# Redesigning a nanobody against a bacterial ArsR-type protein

Our target was a bacterial HTH arsR-type domain-containing protein.

Target sequence: MIKSTAQQFPLSESQIALIARALADSRRFRILIQIGDSEQALPCAEVLKVHPVSAATVSHHTKELERAGLIATLREGKYASFMIQREVLHAYARQLMQI

Starting nanobody, numbered sequentially along the chain: QVQLVESGGGLVQPGGSLRLSCAASGFTFEITSMNWVRQPPGKGLEWVSGIVAGGGITTYADSVEGRFTIIRDNDKKMVYLQMTSLKTEDTAVYYCAKDKGGRSSSENGIIILESEGQGTQVTVSS

All structures and binding outcomes here were computed, and none was measured.

## Step 1: N108D

We began with N108D, at a binder residue whose backbone hydrogen-bonded to target R94. The replacement left predicted binding about unchanged, so the starting design remained the parent sequence, our best so far. D108 only grazed R94, while binder R103 gained a salt bridge to target D37, perhaps in compensation.

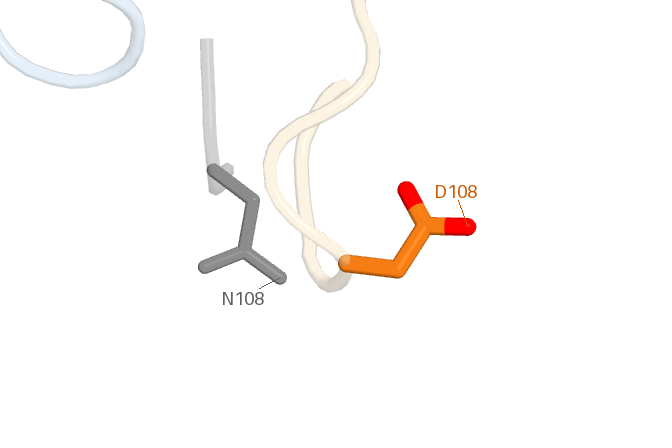
N108D, with the old binder laid onto the new pose, the old side chain gray and the new orange; target residues, blue in close-ups, are too distant to appear. Only one of the repeated predictions is pictured each time, with dashes for its possible hydrogen bonds; a bond that most other predictions lack is treated as absent in the text.

## Step 2: E107S

Next door, binder E107 only brushed target H90. Here we assessed E107S, and its computed binding was on par with that of the parent sequence, which we kept. Serine made similarly faint contact, suggesting that neither side chain contributed much.

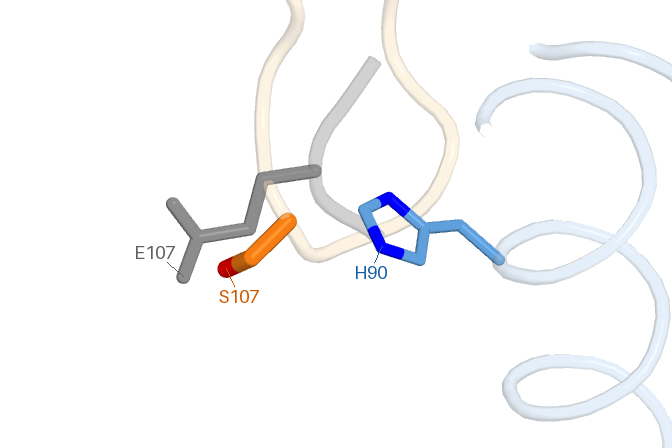
E107S beside target H90.

## Step 3: S106R

S106R replaced a serine that lay against target E87 and hydrogen-bonded to both E87 and H90. It yielded a binder predicted to grip about as firmly, and the parent sequence stayed. The arginine formed a salt bridge with target D37 but also pressed against target R86, so attraction and repulsion may have cancelled.

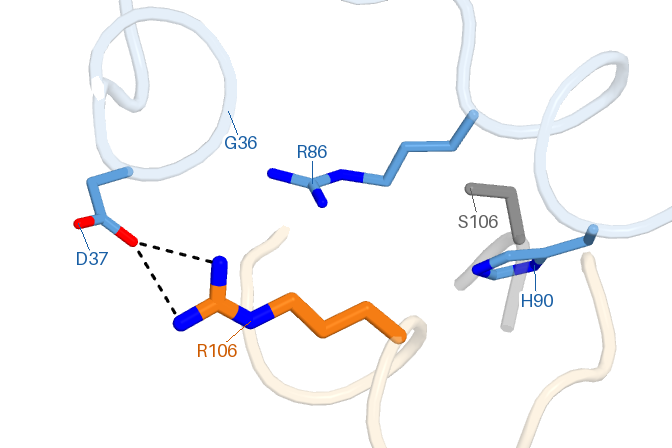
S106R, with the old binder laid onto the new pose, near target G36, D37, R86 and H90.

## Step 4: I110M

Binder I110 rested on target A6. What I110M did to modelled binding was essentially nothing, and we left it behind. The flexible methionine also reached target Q7 and Q8, but touching more residues apparently brought little benefit.

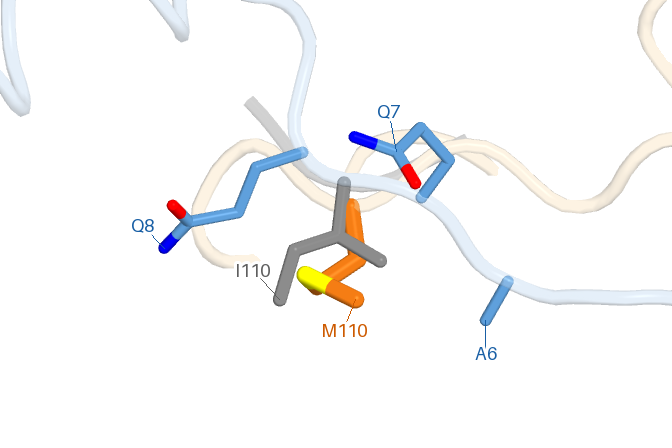
I110M alongside target A6, Q7 and Q8.

## Step 5: I31S, A53Y and L113T

Then came I31S, A53Y and L113T together. Binder I31 sat against target A72, L74 and M83, while the backbones of A53 and L113 bonded to target Q85 and T5, respectively. Modelling suggested that the binder lost a great deal of affinity, so the parent sequence stood.

The variant could not be placed reliably on the target. Serine may have given up hydrophobic packing, or tyrosine may have crowded its neighbours, but we could not separate the effects.

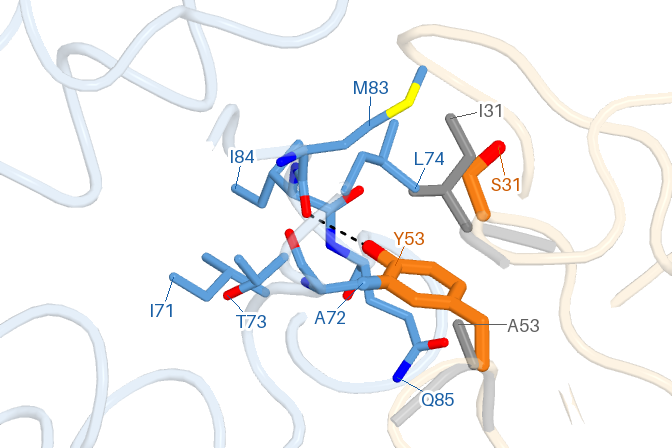
A53Y and I31S, with target residues including A72, L74, M83 and Q85.

## Step 6: I57S, N108L and I111T

This step combined I57S, N108L and I111T. Binder I57 touched target F9, Q15 and V88, N108 bonded to target R94, and I111 paired backbones with target Q7 while leaning on E87. With these replacements, the binder was predicted to bind far more loosely, and we discarded them. No dependable pose emerged. Losing hydrophobic bulk at 57 was one plausible contributor.

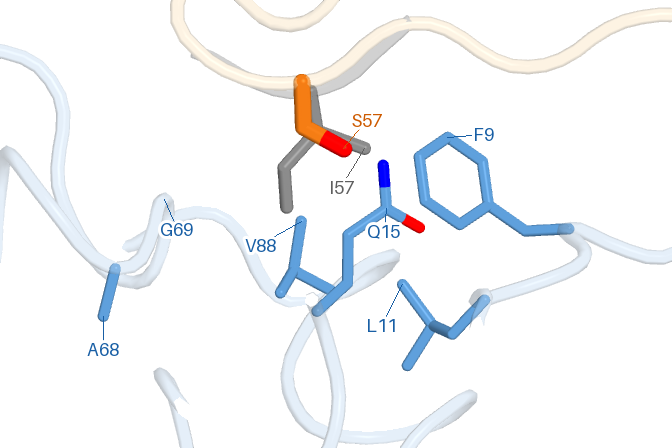
I57S, with the variant laid onto the earlier pose, near target residues including F9, Q15 and V88.

## Step 7: T28V, T59L and G109S

T28V, T59L and G109S altered a threonine on target L74, another on target F9 and P10, and a glycine bonded to the backbone of F9. Together they greatly weakened predicted binding and were dropped. The binding geometry was uncertain. Glycine allows backbone shapes that serine disfavors, but either threonine replacement could equally have been responsible.

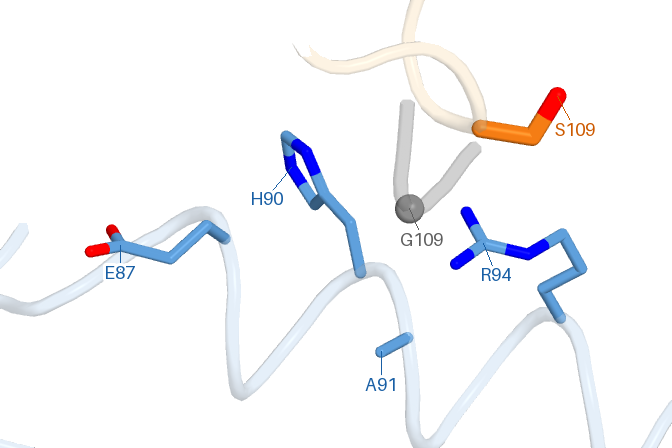
G109S with target E87, H90, A91 and R94.

## Step 8: G54Y, I111L and S115Y

Binder G54 skimmed target Q85, while I111 and S115 paired backbones with target Q7 and K3. We assessed G54Y, I111L and S115Y together, and computed binding was weaker than that of the parent sequence, which we retained. Without a trustworthy pose, crowding by the tyrosines or a poorer leucine fit remained guesses.

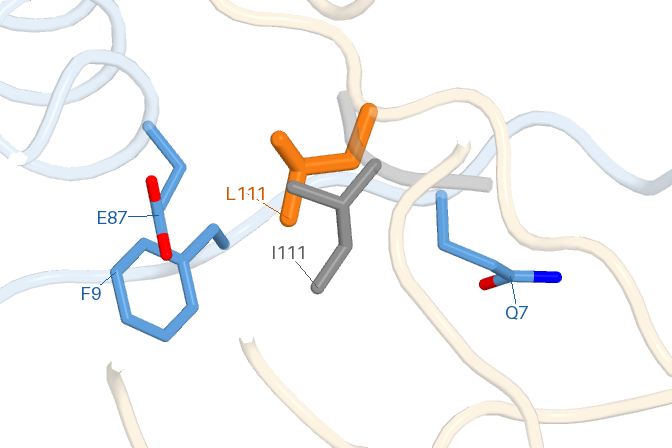
I111L near target Q7, F9 and E87.

## Step 9: I111E

What about position 111 alone? I111E put a charge where isoleucine had bonded to the backbone of target Q7 and touched E87. It yielded a binder predicted to grip more firmly, and this became the parent sequence.

E111 kept those contacts, settled against Q7 and added a hydrogen bond to target H90. Binder N35 also gained a hydrogen bond to Q7. These additions probably outweighed the cost of placing an acid near target E87.

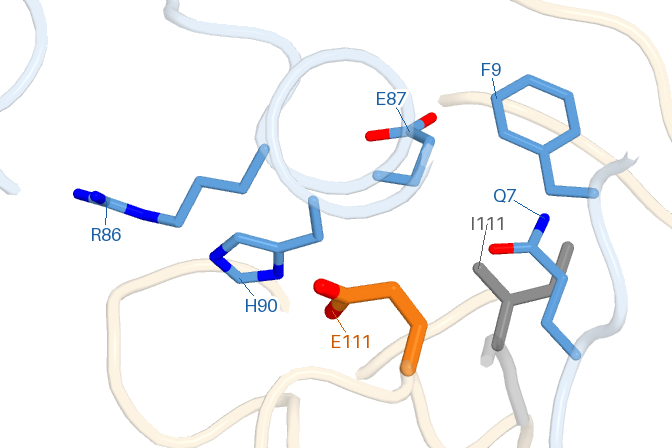
I111E among target Q7, F9, R86, E87 and H90.

## Step 10: I57N

I57N replaced an isoleucine that now touched target F9, L11, Q15 and V88. What it did to predicted binding was reduce it sharply, so we kept I57. No reliable pose was found, but a polar amide would seem poorly suited to this largely hydrophobic patch.

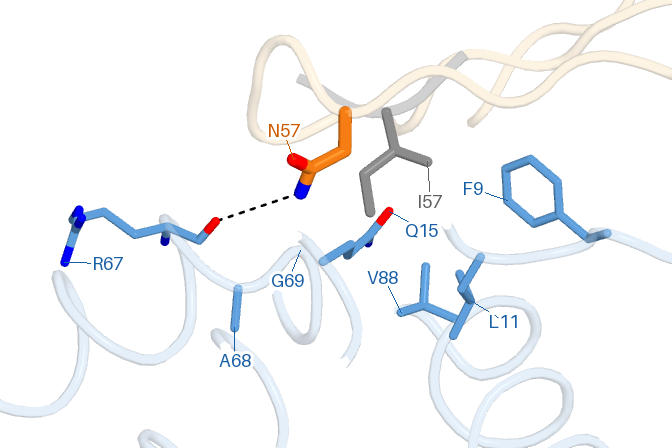
I57N with target residues including F9, L11, Q15 and V88.

## Step 11: N108W

In this parent sequence, binder N108 had no persistent target contact. Modelling suggested that, upon N108W, the binder lost much of its affinity, and we set the variant aside. Its pose was unresolved, so contacts offered no explanation. Since aspartate had been tolerated earlier, tryptophan's bulk may have disturbed the loop.

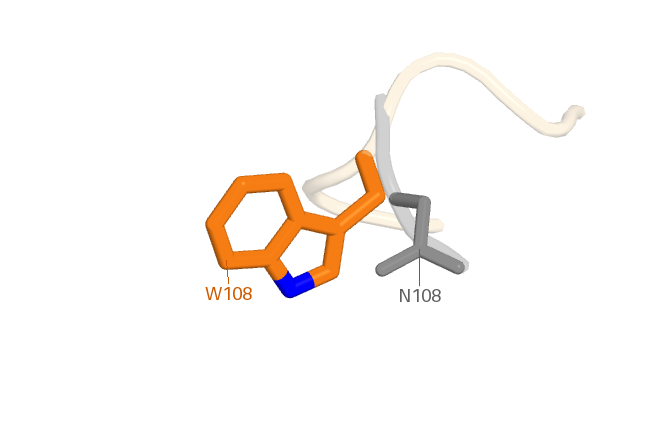
N108W, with no target residue near enough to draw.

## Step 12: I57L

I57L brought us back to the isoleucine on target F9, L11, Q15 and V88. Once leucine was in place, the binder was expected to bind much as before, and the parent sequence stayed. Leucine lost V88 but held the rest, suggesting that hydrophobic character mattered more than exact branching.

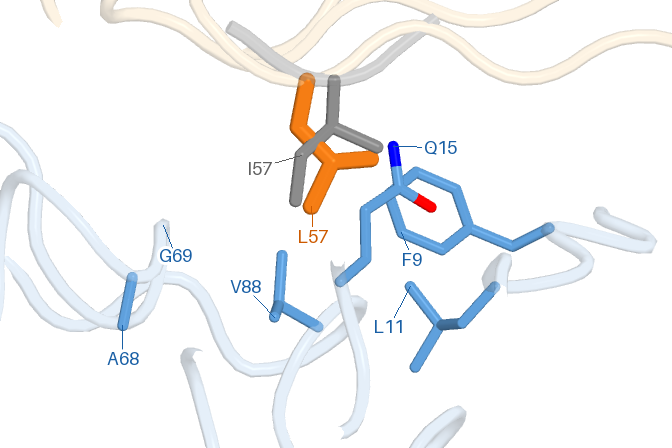
I57L with target residues including F9, L11, Q15 and V88.

## Step 13: T59I

Nearby, binder T59 lay against target F9 and P10. T59I greatly weakened predicted binding and was not kept. The complex was too uncertain to read contacts from. Threonine's small size or its hydroxyl may have been needed, which would also fit the earlier combination containing T59L.

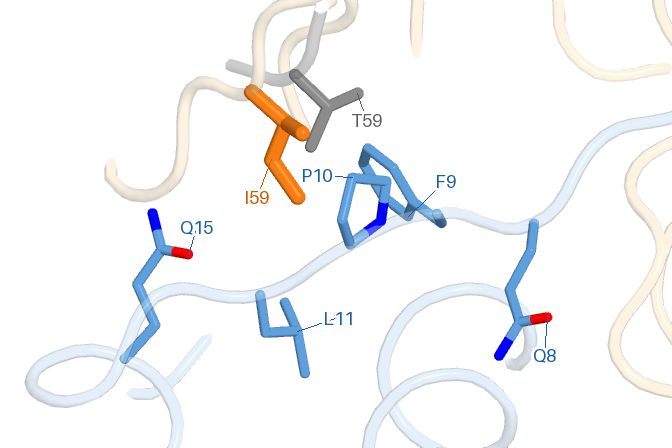
T59I near target Q8, F9, P10, L11 and Q15.

## Step 14: E30Q, E111M and S115M

Next were E30Q, E111M and S115M. Binder E30 had no lasting contact, E111 engaged target Q7, E87 and H90, and S115 paired backbones with target K3. This variant's computed binding was stronger than that of the parent sequence, and all three replacements were carried forward.

Q30 met target L74 and hydrogen-bonded to the backbone of R75. M111 gave up the H90 bond but lay against target Q7 and F9, while M115 rested on target K3 and S4. Both methionines preserved their backbone pairing. Added packing or the removal of two negative charges may have helped, though no single replacement could take the credit.

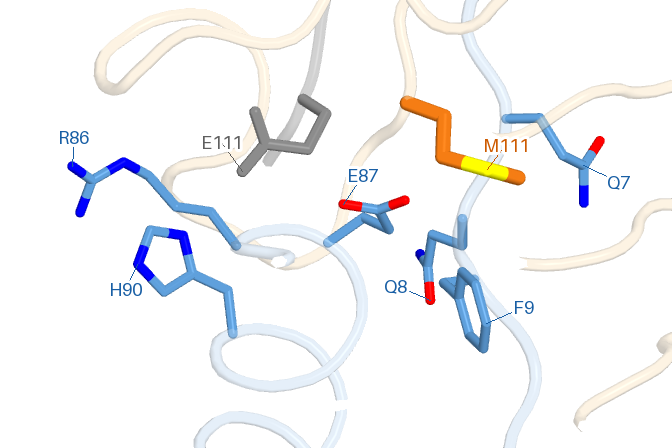
E111M with target residues including Q7, F9, E87 and H90.

## Step 15: I57N

I57N returned on this new background, where the isoleucine touched target F9 and Q15. It yielded a binder predicted to grip far less firmly, so I57 stayed. This time we could inspect the contacts: asparagine kept Q15 but lost F9, supporting the idea that this position needed a hydrophobic side chain.

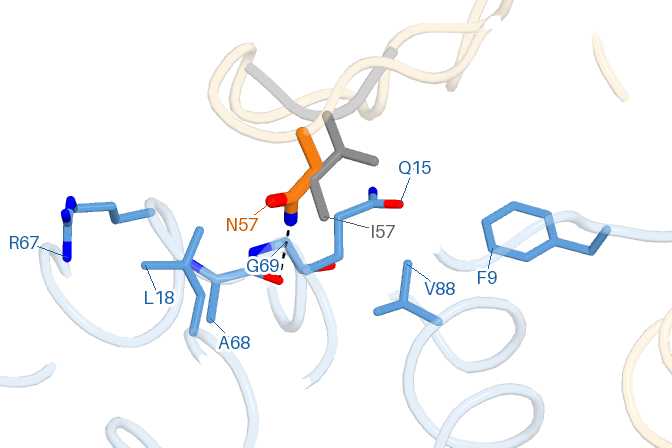
I57N with target residues including F9, Q15, L18 and V88.

## Step 16: G101K

G101K put lysine at a binder position with no consistent target contact. What it did to predicted binding was improve it, and we adopted it.

The lysine made no consistent contact either, so the contacts gave no direct explanation. Elsewhere, binder S33 gained contact with target F9, binder L45 met target K3 and S4, and binder D99 no longer sat close to the like-charged target E87. The replacement may have reshaped the loop or eased that repulsion.

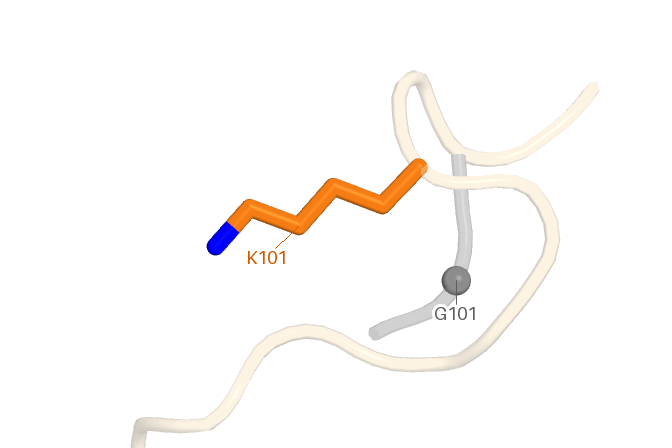
G101K, with no target residue close enough to show.

## What this target wanted from a binder

The best design carried E30Q, G101K, I111M and S115M, and its predicted binding was far stronger than at the start.

Final sequence: QVQLVESGGGLVQPGGSLRLSCAASGFTFQITSMNWVRQPPGKGLEWVSGIVAGGGITTYADSVEGRFTIIRDNDKKMVYLQMTSLKTEDTAVYYCAKDKKGRSSSENGIMILEMEGQGTQVTVSS

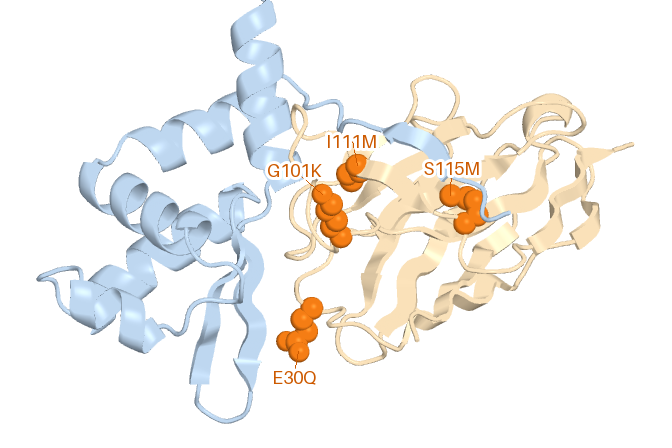
The whole final complex, with the target pale blue, the binder pale orange and side chains differing from the start as orange spheres.

In this confidently modelled complex, binder M111, L113 and M115 paired backbones with target Q7, T5 and K3. Binder S33, V52, T59 and M111 gathered around target F9, while binder T28, Q30 and I31 covered target L74.

The predictions favored preserving that backbone pairing, with a long, flexible side chain at binder position 111: glutamate, or methionine in company with Q30 and M115. They favored lysine over glycine at 101, threonine at 59, and isoleucine or leucine at 57, even though I57 ended up touching only target Q15.

They argued against a polar residue at 57, a larger hydrophobic one at 59 and tryptophan at 108, while the replacements tried at 106, 107 and 110 made little predicted difference.